Q: The target is a lysozyme inhibitor LprI-like N-terminal domain-containing protein from Pseudomonadota.

Target sequence: MKRFLLTALVAACSPLSVFASDCMDTASTQGEMNKCAHQLYKAADKQLNDTYHSVTTRLGDDAQIKKKLVAAQRNWVAFRDAECDFVAFQTAGGTVEPMVKLLCLEKVTTKRAAELQDYLDCQEGDTSCPLPPAK

Starting nanobody, numbered sequentially: QVQLQESGGGLVQAGGSLRLSCAASGSTSNLVMMGWYRQAPGKQRELVAVIVGIFTIYADSVKGRFTISRDNAKNTVYLQMDSLRPEDTAVYYCNARDKHDFDLAYWGQGTQVTVSS

Predicted structure:
């Protein structure tokens, strides 16, 4: 049994990086394009989660402001889901609907991550910033 | 029952521009996607730019250089190709797809784009 030869997916090192950038380029079927749109959304979701963790870390032990952040994020999730249901509605009954919804989810999620990043990037001394300075 | 007519291909120097057009005719009311694929010699056909619903999708290799647009009244999509490179040399195919059966694809006959160095 030569599992280490399969583990030596040496070719996987370089092609995996290119594969991530080429997903939509080679997608031509409904299933392939849906999979690529899902990968785009997952990447945006990861970016948001990473940024959200940075925000919670910056808030430290302040439970009161963290509770307000949690509430804001929960309402944003509800907005995201309703917005993308609305955006995808004109494709209802069509086989393209999952892809349209995923593209919407990716767009809205990327915008939210940018908004949270703006909080992390507040200038020192800005009293309107919801976050304390970096430690 | 959808026919696609492409125009605008040709020979251009590197750094130059071209604008491709594709007009759809026939039973176009259910089309959800229109756009462009390309095929260079010895390579598989690849996505260049498409409009699907209200979203645009670009291949990474053309992002920032190519712009897709649509005139819904004419059922026509355009591809503005700027900052052309020799690597953009290919046959460019117009593509359209039905919202009820996305794998039902309509193709134009292709237009050659050649970018000389």
């Amino acid at each position: 049994m030569k599992r280490f030869l399969l583990t030596a997916l040496v070719a996987a090192c370089s092609p995996l990086s290119v594969f991530a950038s080429d997903c939509m380029d080679t997608a031509s079927t409904q299933g392939e394009m849906n999979k690529c749109a899902h990968q785009l959304y997952k990447a945006a979701d990861k970016q948001l989660n990473d940024t959200y963790h940075s925000v919670t870390t910056r808030l430290g032990d302040d439970a009161q402001i963290k509770k307000k952040l949690v509430a804001a994020q929960r309402n944003w999730v509800a907005f995201r889901d309703a917005e993308c249901d609305f955006v995808a509605f004109q494709t209802a009954g069509g086989t393209v609907e999952p892809m349209v919804k995923l593209l919407c989810l990716e767009k809205v999620t990327t915008k939210r991550a940018a908004e949270l990043q703006d909080y992390l990037d507040c200038q020192e001394g800005d009293t309107s910033c919801p976050l304390p300075p970096a430690k | 029952q959808v026919q696609l007519q492409e125009s605008g291909g040709g020979l251009v120097q590197a750094g130059g521009s071209l604008r491709l057009s594709c007009a759809a005719s026939g039973s176009t009311s259910n089309l959800v996607m229109m756009g462009w694929y390309r095929q260079a010699p010895g390579k598989q056909r690849e996505l260049v730019a498409v409009i699907v619903g209200i979203f645009t999708i670009y291949a990474d290799s053309v992002k920032g250089r190519f712009t897709i647009s649509r005139d819904n009244a004419k059922n026509t999509v355009y591809l503005q190709m700027d900052s052309l490179r020799p690597e953009d040399t290919a046959v460019y195919y117009c593509n359209a797809r039905d919202k009820h059966d996305f794998d039902l694809a309509y193709w134009g006959q292709g237009t050659q784009v050649t970018v000389s160095s």

All structures and binding outcomes here are predictions, with no experimental measurements behind them.

What do G53L in the binder's CDR2 and H100Y in CDR3 do?

A: Computed binding goes up, and this design becomes the current lead. G53 has no lasting contact, whereas leucine reaches target T91 and V100, plausibly burying more nonpolar surface. Y100 rests against target G93, which histidine only grazes. Binder I54 and F55 each give up a contact, and either edit could supply the gain.

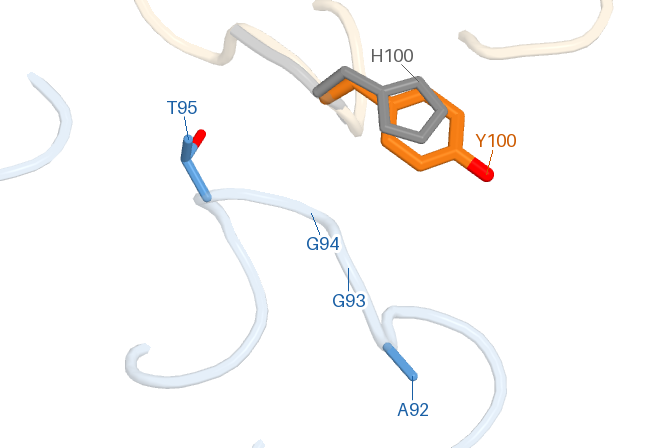
H100Y near target A92, G93, G94 and T95, with the old side chain gray, the new orange and target residues blue. Dashes in these pictures mark polar contacts in a single prediction; the text counts only contacts that most of the models share.

Q: What about M33L in CDR1 with I57K in CDR2?

A: Predicted binding is sharply reduced. In the current lead, binder M33 skims the target's own M33, while I57 lies against target M24 and L103. Lysine may bring an unwelcome charge to that greasy patch, but there is no reliable placement to check.

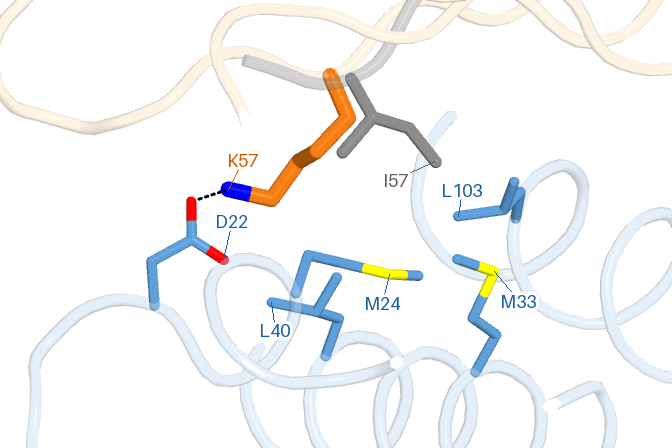
I57K with target M24, M33 and L103.

Q: And V52W in CDR2 with D103S in CDR3?

A: The calculation strongly disfavors them, leaving the complex uncertain. V52 sits against target M99, where tryptophan may be too bulky. Binder D103 touches target T29 and hydrogen-bonds to the Q30 backbone, which the shorter serine may not reach.

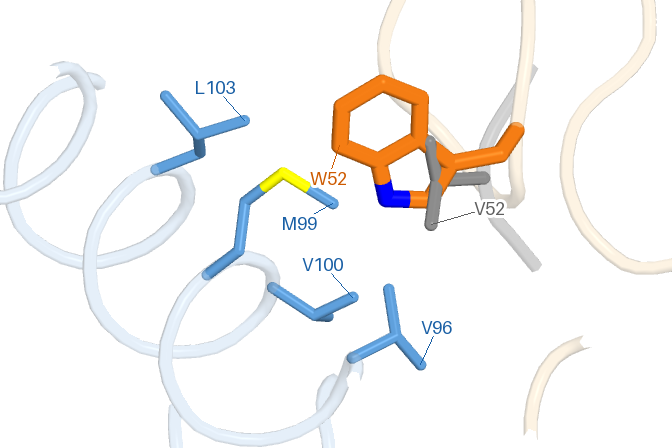
V52W beside target V96, M99, V100 and L103.

Q: How do V52S, I54N and I57L fare, all in CDR2?

A: The design ranks far lower, without a dependable binding arrangement. Two edits put polar groups by hydrophobic target residues: M99 at position 52 and, more loosely, V87 at 54. The third reshapes the side chain meeting target M24 and L103.

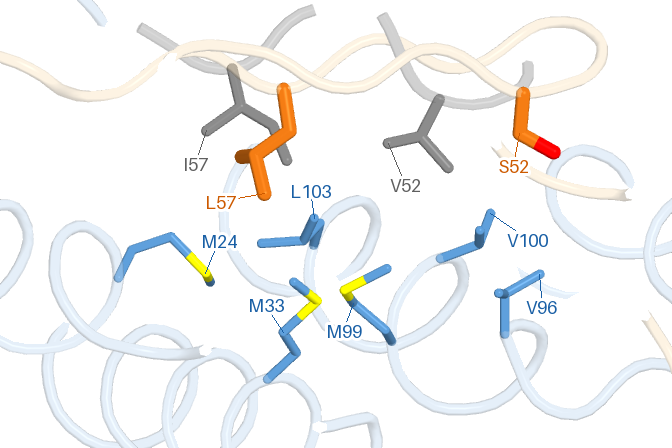
I57L and V52S with target M24, M99 and L103.

Q: What happens with F55I in CDR2 and D103S?

A: Predicted affinity is much lower, and the docking is unresolved. F55 spreads across helical target residues V87, L103, C104 and K107. Isoleucine, branched near its backbone, may fit poorly there, though losing the binder's aspartate could matter as much.

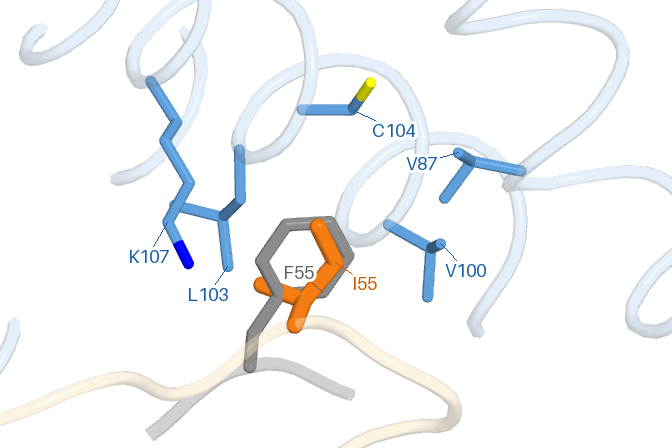
F55I facing target V87, L103, C104 and K107.

Q: What of Y100R and F102Y in CDR3?

A: Computed binding goes down, with no trustworthy geometry. Arginine replaces the ring against target G93. F102 nestles among target Q30, M33, V96 and M99, a largely nonpolar space that may not accommodate an added hydroxyl.

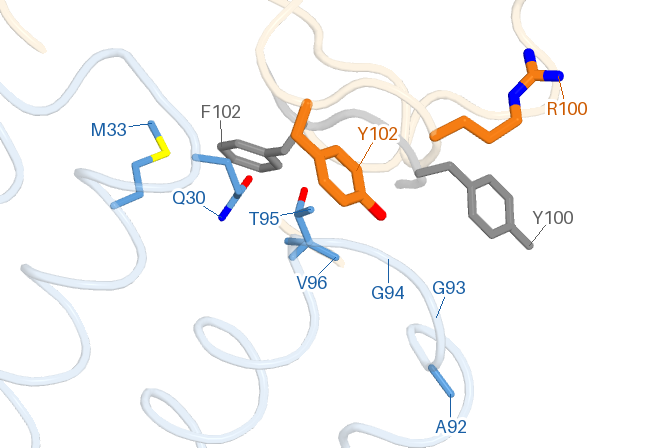
F102Y and Y100R near target Q30, M33, G93 and V96.

Q: And F55W with Y100L?

A: This pair ranks lower. It enlarges the ring on the target's V87 and L103 patch and removes the one beside target G93. Crowding at 55 is possible, but the modelled complex is too uncertain to tell.

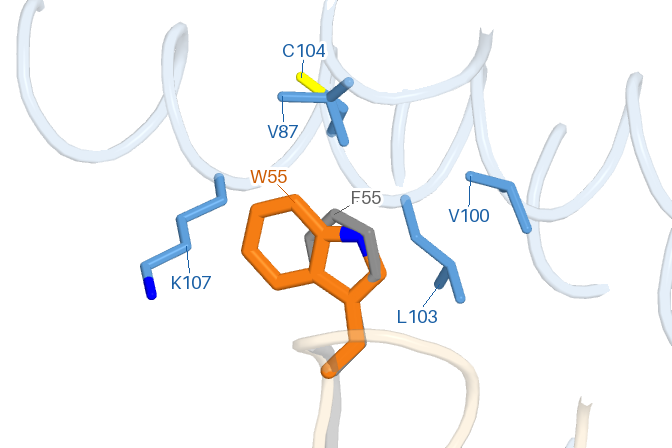
F55W with target V87, V100, L103 and C104.

Q: How about F55Y, Y100R and D103S together?

A: Predicted binding is greatly reduced, and no clear placement emerges. Tyrosine brings a hydroxyl to the hydrophobic surface around target L103, while the other edits alter the partners of target G93 and Q30. Every D103S design so far falls steeply, hinting that the aspartate matters.

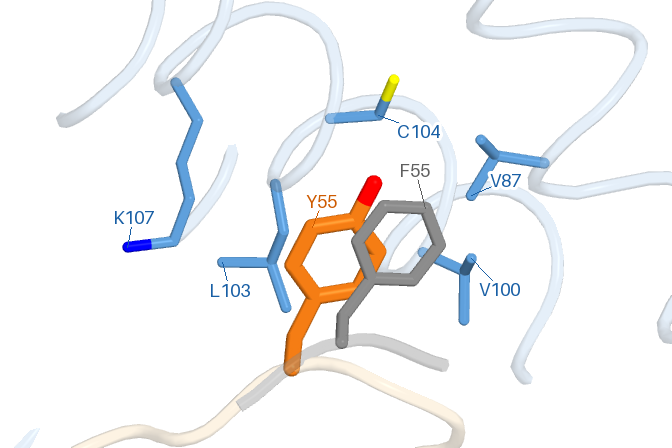
F55Y beside target V87, L103 and K107.

Q: What do A59I in CDR2 and K99S in CDR3 give?

A: Predicted affinity is lower, with the binder's position in doubt. A59 only brushes target D25, and K99 forms a main-chain hydrogen bond with target T95. Serine could make that bond too, so the contacts leave the drop unexplained.

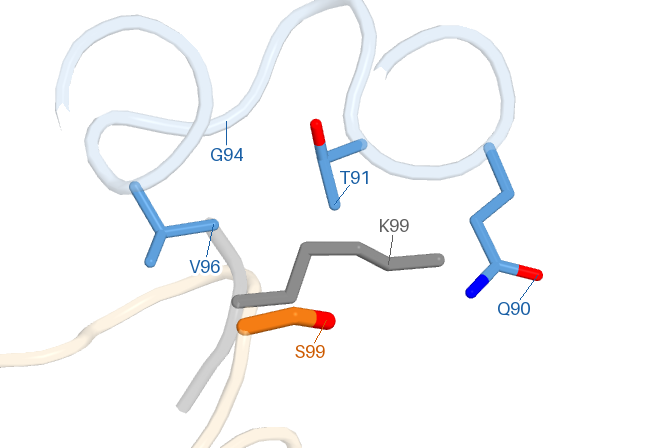
K99S near target Q90, T91, G94 and V96.

Q: What about Y100V, F102I and D103N?

A: They are heavily disfavored by the calculation, which settles on no convincing complex. CDR3 loses the rings against target G93 and V96, plus the charge beside the target's Q30 backbone. Asparagine can still hydrogen-bond, but perhaps less effectively there.

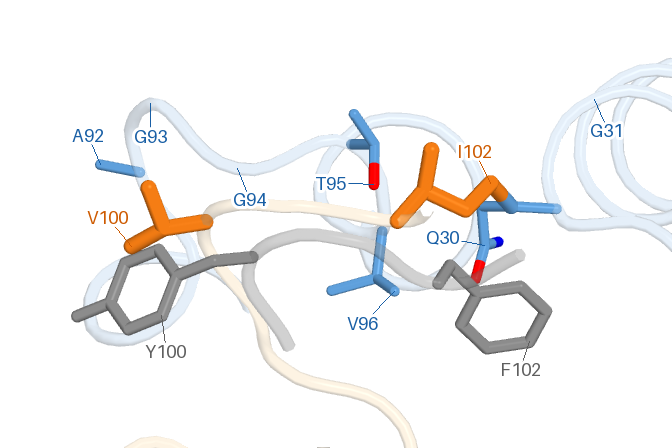
F102I and Y100V with target Q30, G93, T95 and V96.

Q: And M33L with F55V?

A: Computed binding goes down steeply, and the orientation is unclear. Valine may be too short to cover target V87, L103 and C104. The binder's M33 makes only a glancing contact, though its replacement could also contribute.

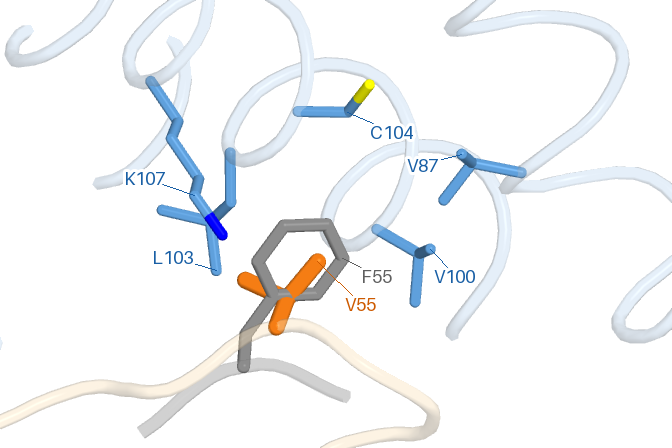
F55V facing target V87, L103, C104 and K107.

Q: How do V32L in CDR1 and D101E in CDR3 compare?

A: The design ranks lower. L32 keeps valine's contact with target V96 and adds T91, but E101 loses aspartate's faint touch on target T95, and binder I57 leaves target L103. Those losses may outweigh the added packing.

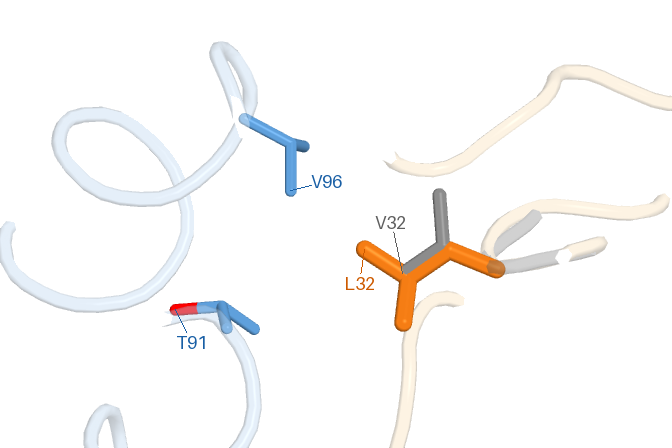
V32L beside target T91 and V96.

Q: What happens with A59L and F102G?

A: Predicted binding is improved, giving a new current lead. L59 presses against target D25. G102 gives up all the ring's packing but retains the backbone hydrogen bond to target T95, and binder Y100 trades its G93 contact for another such bond. Binder M33 now reaches target M99, and F55 regains target V100. Removing the ring may let the surfaces settle together, although L59 could account for the gain.

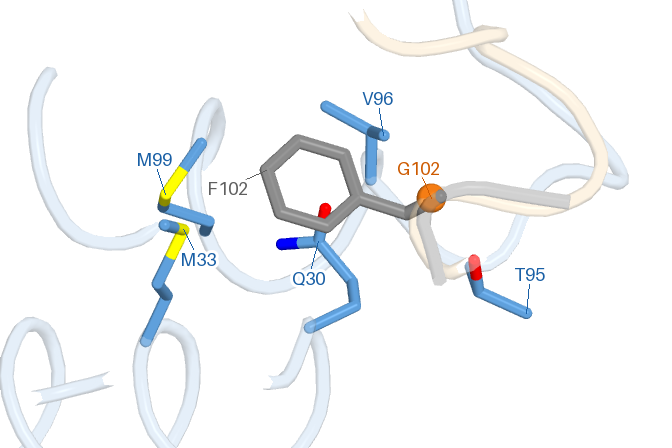
F102G with target Q30, M33, T95, V96 and M99.

Q: What about F55A with G102L?

A: Predicted affinity is far lower, with no credible docking. Alanine removes most of the side chain covering target V87, V100, L103, C104 and K107. Leucine puts bulk back at 102, possibly disturbing the backbone pairing with target T95.

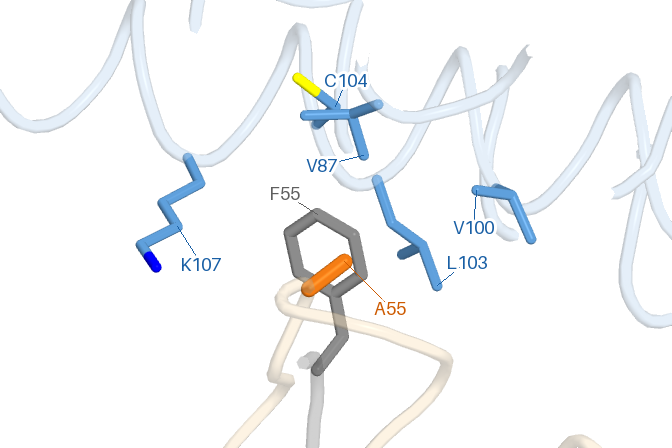
F55A near target V87, V100, L103, C104 and K107.

Q: And F55L with K99N?

A: Predicted binding is essentially unchanged, so the current lead stays. Leucine keeps all of phenylalanine's target partners except K107, suggesting that a ring is optional. N99 preserves the main-chain bond to target T95 and touches T91, but loses lysine's hydrogen bond to the target's Q90 backbone.

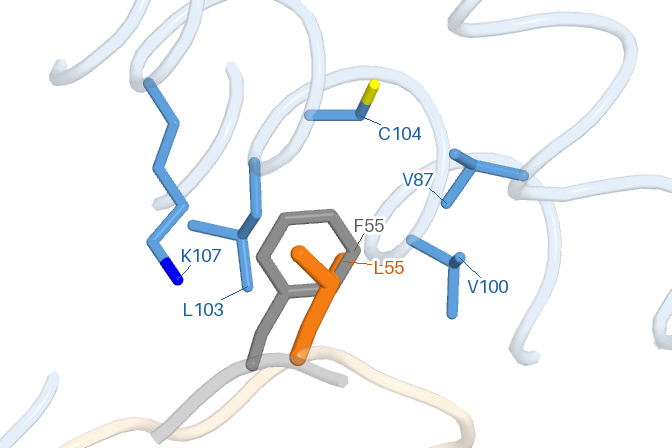
F55L beside target V87, V100, L103 and C104.

Q: How does F55L fare with I57A?

A: This design ranks higher and becomes the current lead. L55 holds target V100, L103 and C104, while A57 keeps target M24 but releases L103. In the binder's framework, Y37 gains a hydrogen bond to the target's A27 backbone, L47 loses its hold on target D25, and E46 approaches D25 despite their like charges. The smaller side chains may let the binder reseat, though the contacts show no obvious net gain.

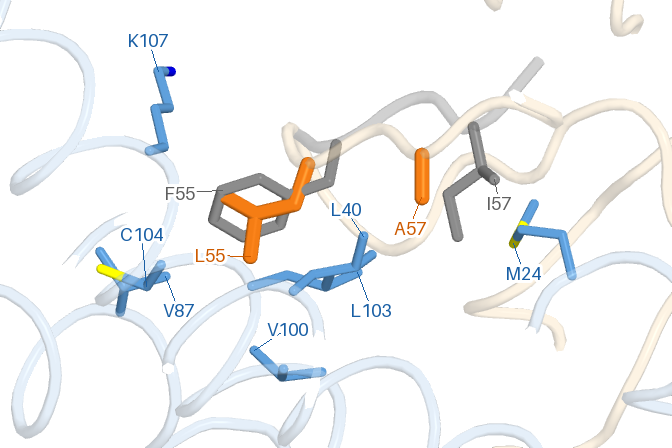
F55L and I57A with target M24, V100, L103 and C104.

Q: What do L55F and K99A do?

A: Computed binding goes down sharply. The restored ring regains target V87 and K107, but alanine loses lysine's packing against target T91 and only skims G94 through V96. Binder L47 and V52 also lose hydrophobic contacts. Since earlier leads carry F55, losing lysine is a plausible cause, though the ring may also suit this arrangement less well.

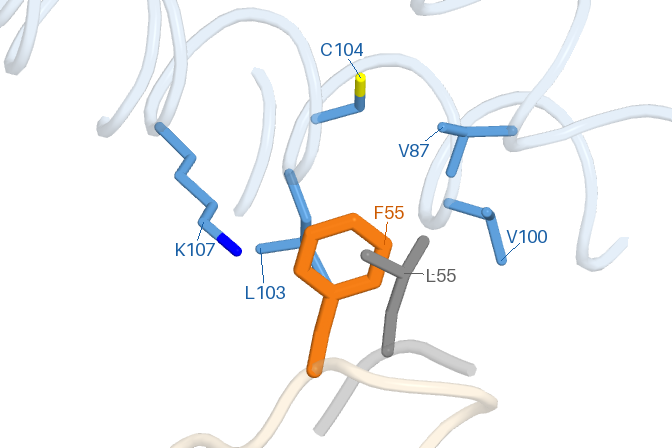
L55F facing target V87, V100, L103, C104 and K107.

Q: What about M33L, A57W and L59H?

A: The calculation favors them, making this the current lead. H59 adds a hydrogen bond to target D25, which leucine's side chain cannot offer. W57 takes over the contact with target M24, and L33 keeps only target M99. Binder L47 recovers its backbone bond to D25, while E46 moves away, probably easing repulsion. No edit earns the credit alone, but M33L, present in two earlier steep drops, is evidently tolerated here.

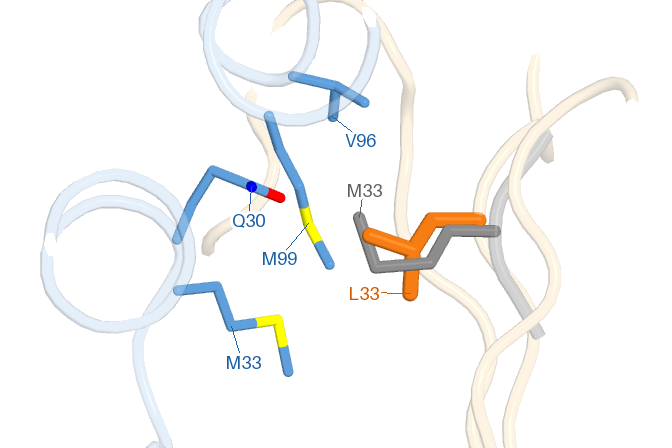
M33L near target Q30, M33, V96 and M99.

Q: Which design is best overall, and what does this target want?

A: That last design ranks far higher than the start, with a confidently predicted interface. It carries M33L, G53L, F55L, I57W, A59H, H100Y and F102G.

Final sequence: QVQLQESGGGLVQAGGSLRLSCAASGSTSNLVLMGWYRQAPGKQRELVAVIVLILTWYHDSVKGRFTISRDNAKNTVYLQMDSLRPEDTAVYYCNARDKYDGDLAYWGQGTQVTVSS

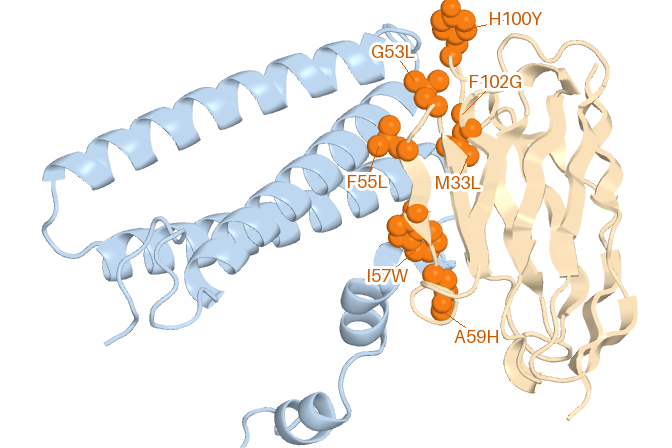
The whole final complex, target pale blue and binder pale orange, with side chains changed from the start as orange spheres.

The predictions favor hydrophobic side chains across the target's helical face: binder V32 on V96, L33 on M99, V52 on V100, I54 on V87 and W57 on M24, with L53 reaching loop residue T91. Binder position 55, against target L103 and C104, does best with leucine or phenylalanine.

Around that core, they favor hydrogen bonds. Binder K99, Y100 and the tiny G102 engage the target's backbone around T95, while Y37, R97 and D103 bond to the backbone of target A27, S28 and Q30. Binder H59 and the L47 backbone hold target D25.

The calculation disfavors designs that replace D103, shrink K99 to alanine or serine, put serine or tryptophan at 52, place lysine at 57, or make 55 very small or beta-branched. These edits all come in combinations, so each warning remains an inference.